# Substitutions in a minibinder for a pentapeptide repeat protein

The target is a pentapeptide repeat-containing protein from Methanocorpusculaceae.

Target sequence: MNAHRLFFQAVESSDYTEWNRWYTKYLRESDEGIMILLGQDFTGMDLSGACLRNFDLTAAVFAGASLAGADLCGAVIDEANFSGAVLTSANLSGVFAAFAVFHEADISLANLSGGDFTGADFTSANLRRCYAQRAVFTNADFRNADLCGVYARLADCEGADFSGADRFGAVFS

Starting binder: MDIEKMTLEEMKSLILKFSENPSKESSDIADEIVKVANEKFTVEERSGVLKARRLHAVLYREKKAQ

Here is the predicted structure of the unmutated complex.
């Protein structure tokens, strides 16, 4: 079985049923990711509902892509570009996302808990009702972001810029 | 310290050394190293520096939790 071929066949068809079934089984038998996709271009693609657990997506481009409901738990998305992407209800728990770009992304209802978002750009992003318990947002840029209803107890926001952000109903530290 | 003059191997080695006793100061330095590497090198060239920074971040969070 060639995992890259199977995954990109799913990307081409926007149907992740076979990929998710196969990869979920693989992960039960191994806790090591096998998908290293540095700088991969997914601009405008539909990855909704895809299992991307433990992928290395360093500097990958998801500009305008849909990742609604996708599972990126434990993935490396350092420096990845999600500008304008749809990540509604995505699972980003435990990700490494240092310096990732979420400019104007829709991340509403996503799970960010325990993720490392050091220096990430959330400018003008929609984070309404995210779960962000224990997330690291050190030096993150939240200018003009919508943070209404975010649940971020025990999050580290040292150095974060909230200028123009809407935090109505949000819970921090 | 002049991070702009460091090689990739020096950057990686320094972050790994910090991981032996991570601190707020070493976290700030590691983040600055990654920023400089991002401006000077391709993602393939600097991936080892990023991996070292991720290890440091995990160990620092574990130390703070104790």
């Amino acid at each position: 079985m060639n995992a890259h071929r199977l995954f990109f066949q799913a990307v081409e068809s926007s149907d992740y049923t076979e990929w998710n079934r196969w990869y979920t089984k693989y992960l039960r038998e191994s806790d090591e990711g096998i998908m290293i996709l540095l700088g991969q271009d997914f601009t405008g693609m539909d990855l909704s509902g895809a299992c991307l657990r433990n992928f290395d997506l360093t500097a990958a481009v998801f500009a305008g892509a849909s990742l609604a409901g996708a599972d990126l738990c434990g993935a490396v998305i350092d420096e990845a570009n999600f500008s304008g992407a749809v990540l509604t209800s995505a699972n980003l728990s435990g990700v490494f996302a240092a310096f990732a770009v979420f400019h104007e992304a829709d991340i509403s209802l996503a799970n960010l808990s325990g993720g490392d978002f050091t220096g990430a750009d959330f400018t003008s992003a929609n984070l309404r009702r995210c779960y962000a318990q224990r997330a690291v947002f050190t030096n993150a840029d939240f200018r003009n972001a919508d943070l209404c209803g975010v649940y971020a107890r025990l999050a580290d926001c040292e150095g974060a810029d909230f200028s123009g952000a809407d935090r109505f109903g949000a819970v921090f530290s | 310290m002049d991070i702009e003059k460091m090689t990739l191997e020096e950057m990686k080695s320094l972050i790994l050394k910090f991981s032996e006793n991570p601190s707020k100061e070493s976290s700030d330095i590691a983040d600055e190293i990654v920023k400089v590497a991002n401006e000077k090198f391709t993602v393939e060239e600097r991936s080892g520096v990023l991996k070292a920074r991720r290890l440091h971040a995990v160990l620092y969070r574990e130390k703070k939790a104790q």

All structures and outcomes here are computed predictions, unverified by experiment.

1. The binder's Arg61, in helix 3, hydrogen-bonds to the backbone of target Gly114 and Arg134. What verdict would you give p.Arg61Tyr against the incumbent, the best design so far? Very unfavourable: predicted binding drops sharply. The variant has no reliable docking position, probably because a rigid ring cannot reproduce arginine's reach and hydrogen bonds.

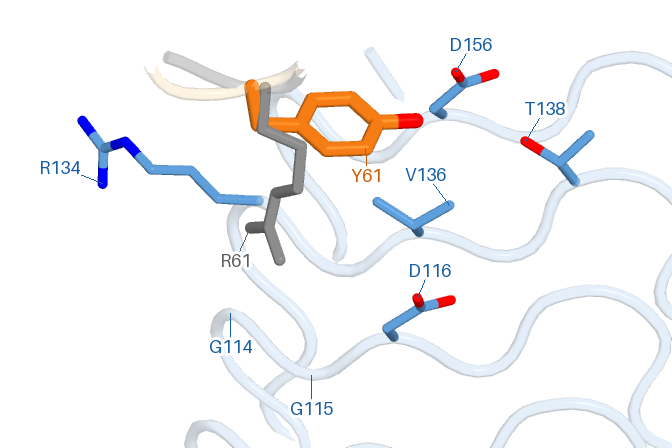
p.Arg61Tyr laid onto the earlier pose near target Gly114 and Arg134, with the old side chain gray, the new one orange and target residues blue. Only one of the repeated predictions is pictured each time, with dashes for its possible hydrogen bonds; a bond that most other predictions lack is treated as absent in the text.

2. Binder Leu50, also in helix 3, rests against target Glu79. Does p.Leu50Arg make the binder less sticky? Yes, the model expects weaker binding and cannot place the variant with confidence. A positive charge beside glutamate looks attractive, but this spot may suit a compact, nonpolar side chain better.

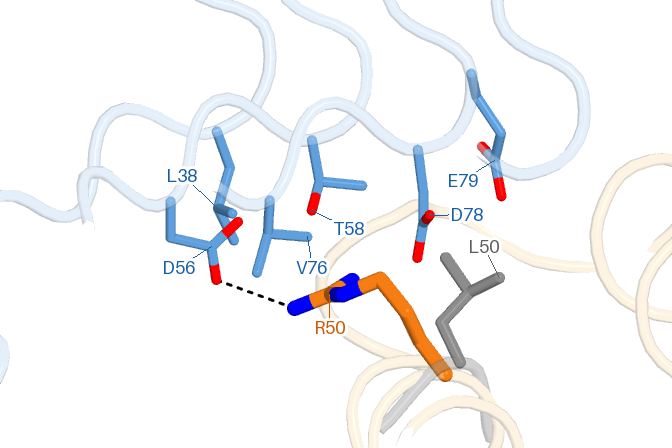
p.Leu50Arg near target Asp78 and Glu79.

3. Binder Arg54, in helix 3, lies against target Val76 and Phe96 and forms a salt bridge with Asp78. Is p.Arg54Val bad news? Yes, predicted binding suffers badly, and no dependable pose emerges. Short, uncharged valine presumably loses both the salt bridge and the packing that arginine's long stem provides.

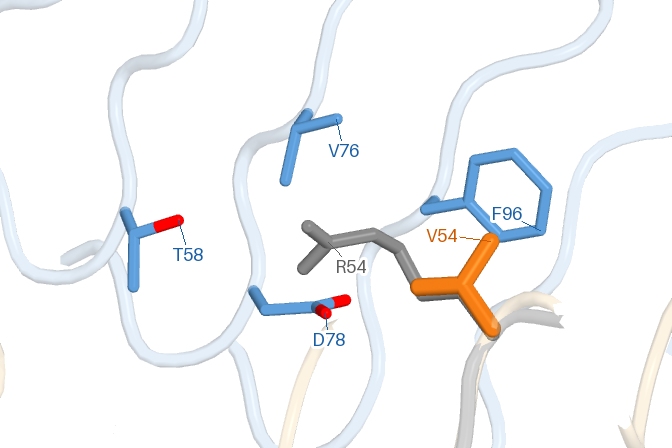
p.Arg54Val laid onto the earlier pose, with target Val76, Asp78 and Phe96.

4. Binder Lys24, in helix 2, forms a salt bridge with target Glu158, while Leu50 touches Glu79. Is p.Lys24Arg + p.Leu50Phe a weaker or stronger partner? Weaker, the prediction says, with an uncertain pose. Arginine keeps the charge, so the bulky phenylalanine is the likelier problem, but this pair cannot separate the two.

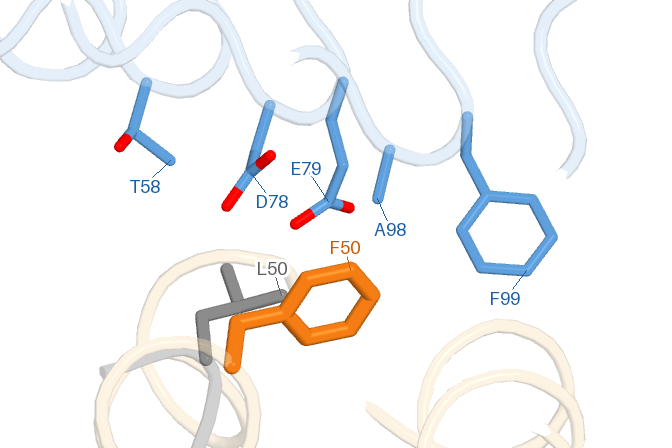
p.Leu50Phe near target Thr58, Asp78 and Glu79.

5. Binder Glu39, in helix 2, has no steady contact with the target. Would you class p.Glu39Lys as enhancing, reducing or neutral for affinity? Enhancing, by prediction, and it becomes the incumbent. Lys39 makes no steady contact either, so contacts do not explain the gain. A more positive binder may simply suit this acidic site.

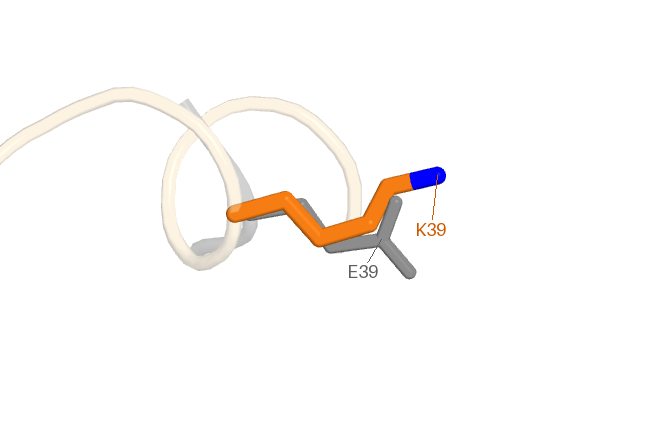
p.Glu39Lys, with no target residue close enough to draw.

6. Binder Lys35, in helix 2, leans on target Phe99. What is the verdict on p.Lys35Ala? Strongly unfavourable: computed binding falls far below the incumbent's, and the docking becomes unreliable. Lysine's hydrocarbon stem can cover an aromatic ring, and alanine is probably too short to do so.

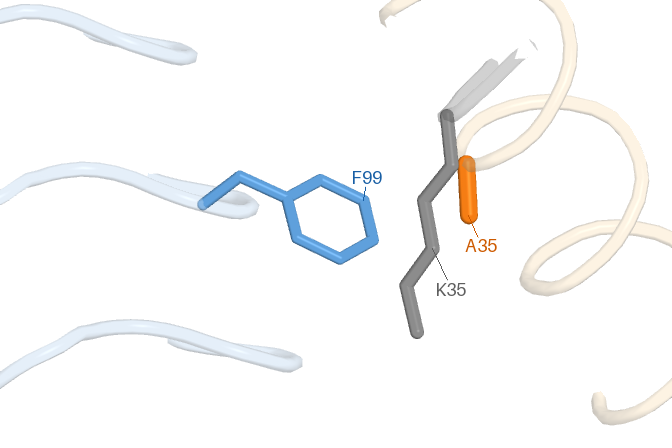
p.Lys35Ala beside target Phe99.

7. Binder Lys24 pairs with target Glu158. Does p.Lys24Met leave the binder less sticky? Yes, much less in the model, which finds no trustworthy pose. Methionine is similar in length but uncharged, suggesting that the positive charge is what counts here.

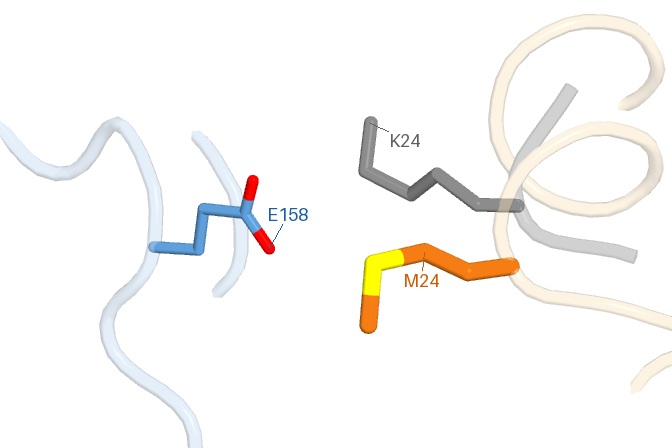
p.Lys24Met beside target Glu158.

8. In the incumbent, binder Arg61 bonds to the backbone of target Gly114 and Arg134 and also touches Val136. Is p.Arg61Leu bad news? Yes, predicted binding takes a large hit, and the binder's placement is unresolved. Leucine might suit a valine neighbour, but its side chain cannot donate the hydrogen bonds this site seems to need.

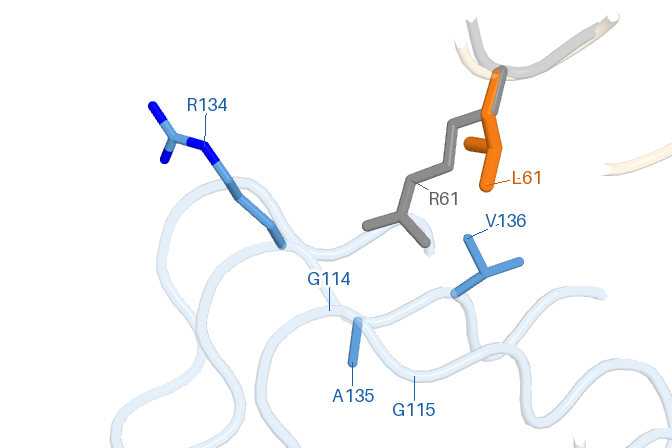
p.Arg61Leu laid onto the earlier pose, with target Gly114, Arg134 and Val136.

9. Along helix 3 from Arg61 and its backbone bonds, binder Lys64 forms a salt bridge with target Asp156. Is p.Arg61Asp + p.Lys64Gln a weaker or stronger partner? Far weaker, by computation, with no convincing pose. Aspartate is ill-suited to backbone carbonyls and glutamine cannot form a salt bridge. Either could contribute, although replacing Arg61 alone has already proved costly.

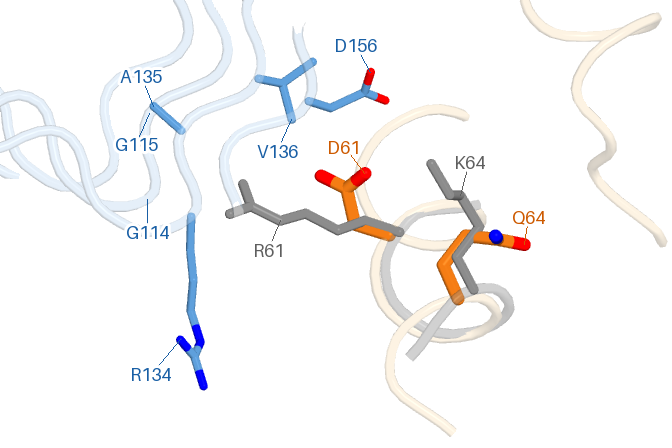
p.Arg61Asp + p.Lys64Gln laid onto the earlier pose, with target Gly114, Arg134 and Asp156.

10. Binder Ser47, in helix 3, only grazes target Leu38. Is p.Ser47Tyr enhancing, reducing or neutral? Enhancing for predicted affinity, so it joins Lys39 in the incumbent. Tyr47 sits against target Leu38 and Asp56 and hydrogen-bonds to Asp56. The ring likely fills space that serine leaves empty, outweighing a lost contact between binder Val43 and target Thr58.

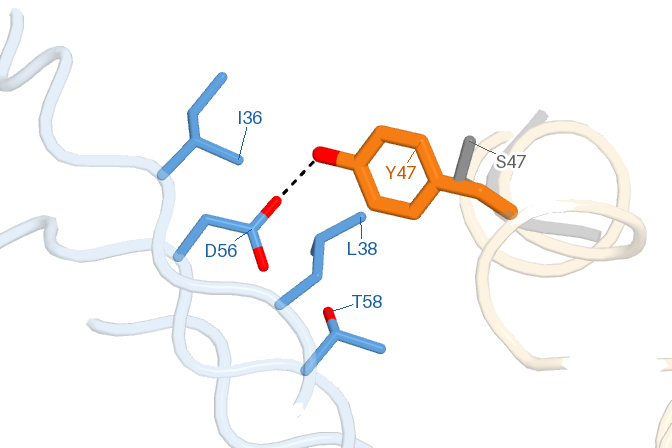
p.Ser47Tyr with target Ile36, Leu38, Asp56 and Thr58.

11. In helix 2, binder Asp28 has no steady target contact, and Asn38 hydrogen-bonds to target Glu79. What verdict does p.Asp28Glu + p.Asn38Lys earn? Very favourable: predicted binding climbs sharply, and both substitutions enter the incumbent. Glu28 still has no steady contact, while Lys38 lies against Glu79 without a modelled salt bridge. Added positive charge near that acid may help, but neither substitution is tested alone.

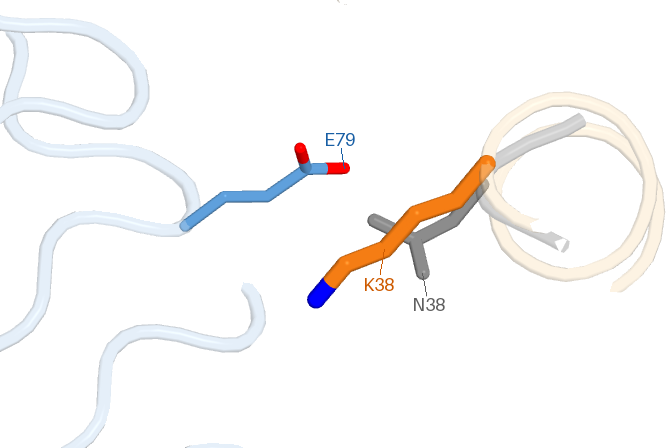
p.Asn38Lys beside target Glu79.

12. Binder Leu50 still rests against target Glu79. Does p.Leu50Glu make the binder less sticky? Yes, the predicted loss is large, even though binder Val43 regains its contact with target Thr58. Glu50 puts a negative charge close to target Asp78 and Glu79, which probably repel it. With arginine also disfavoured, leucine's size and neutrality both seem useful.

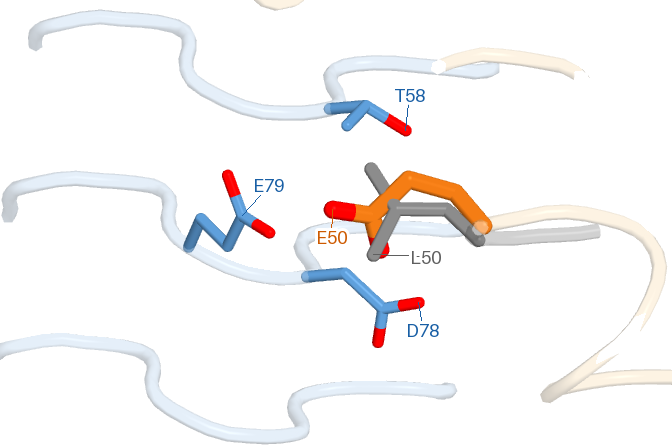
p.Leu50Glu with target Thr58, Asp78 and Glu79.

13. Binder Lys24 retains its salt bridge to target Glu158. Is p.Lys24Arg on its own bad news? No, it is neutral news: predicted binding is about level, and the incumbent stays. Arg24 keeps the bridge and adds some packing against Glu158, so either positive residue seems to serve. This points toward Phe50 as the trouble in variant 4, though the background has since changed.

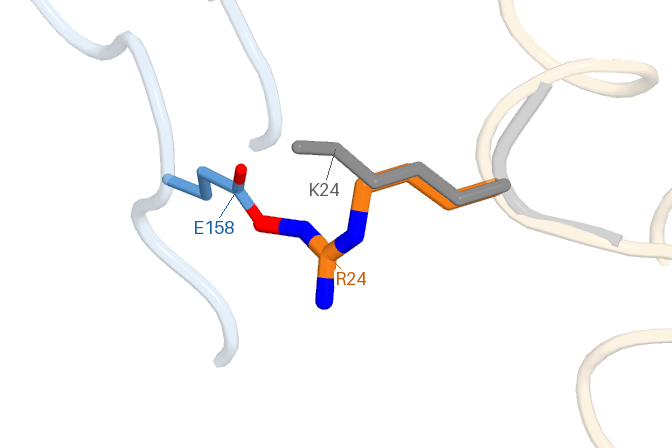
p.Lys24Arg beside target Glu158.

14. Binder Asp31, in helix 2, touches target Phe99 in the incumbent. Is p.Asp31Asn a weaker or stronger partner? Apparently neither, according to the model, so Asp31 stays. The similarly shaped Asn31 meets the same ring, suggesting that this contact depends little on charge.

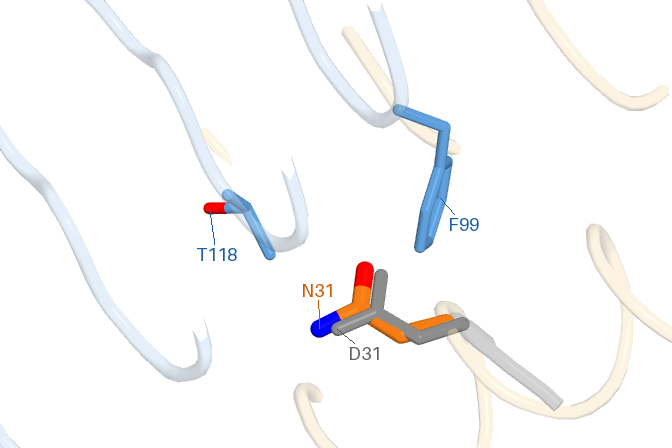
p.Asp31Asn with target Phe99 and Thr118.

15. Binder Tyr47 covers target Leu38 and Asp56 and hydrogen-bonds to the latter. Is p.Tyr47Trp enhancing, reducing or neutral? Neutral for computed affinity, and Tyr47 is kept. Trp47 preserves those interactions and reaches target Ile36, while binder Val43 touches Thr58 again. The extra contacts bring no clear gain, perhaps because either ring, with its hydrogen-bond donor, already meets the site's needs.

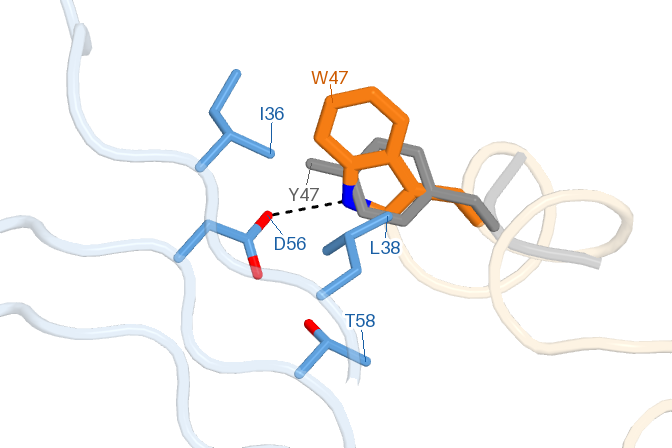
p.Tyr47Trp with target Ile36, Leu38, Asp56 and Thr58.

16. Binder Arg61 now nestles against target Gly114 while bonding to its backbone and that of Arg134. What is the verdict on p.Arg61His? Unfavourable: predicted binding goes down. His61 touches target Val136 but loses the backbone bonds. Histidine can donate hydrogen bonds, yet it probably lacks the reach to make these.

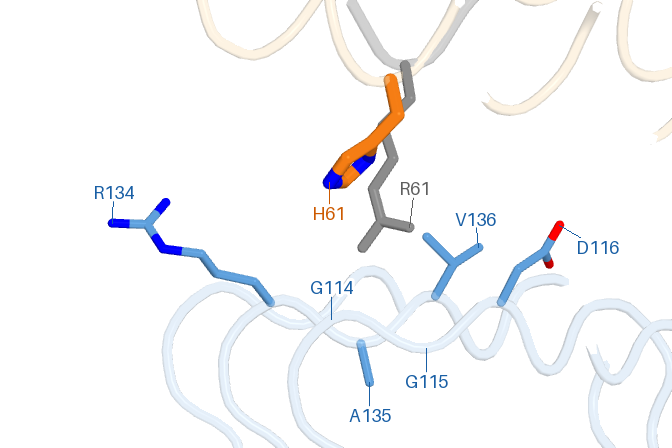
p.Arg61His with target Gly114, Arg134 and Val136.

The best design overall is variant 11, which carries p.Asp28Glu + p.Asn38Lys + p.Glu39Lys + p.Ser47Tyr. It is predicted to bind far better than the starting binder, with a confidently modelled interface.

Final binder: MDIEKMTLEEMKSLILKFSENPSKESSEIADEIVKVAKKKFTVEERYGVLKARRLHAVLYREKKAQ

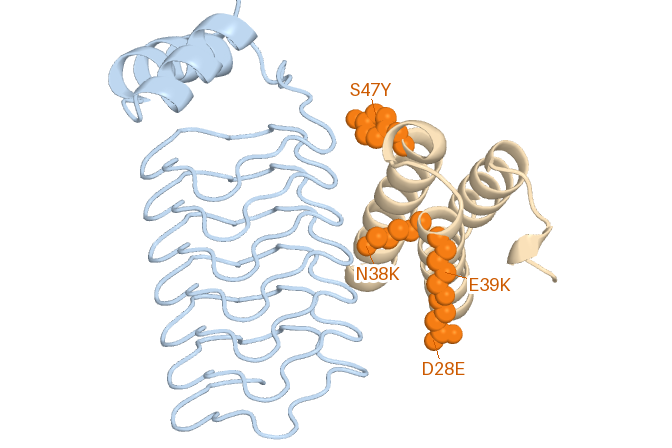
The whole final complex, with the target pale blue, the binder pale orange and the side chains that differ from the start as orange spheres.

For this target, the predictions favor long, positive side chains facing its acids and exposed backbone. Binder position 24 takes lysine or arginine opposite target Glu158. Arg54 pairs with Asp78 while covering Val76 and Phe96, and Arg61 reaches the backbone of Gly114 and Arg134, where no replacement tried matches it. Binder Arg46, Arg53 and Lys64 form salt bridges with target Glu79, Asp116 and Asp156, respectively, though none is tested alone. Lys39 is favored despite having no steady contact, and Lys38 is supported only together with Glu28.

The predictions also favor well-fitted packing: Lys35's long stem over target Phe99, leucine at binder position 50 beside Glu79, and tyrosine or tryptophan at 47 against target Leu38 and Asp56. Binder position 31 accepts aspartate or asparagine. The changes to avoid are shortening Lys35 or Arg54, neutralising position 24, replacing Arg61, and putting charge or, probably, extra bulk at 50, above all an acid next to the target's Asp78 and Glu79.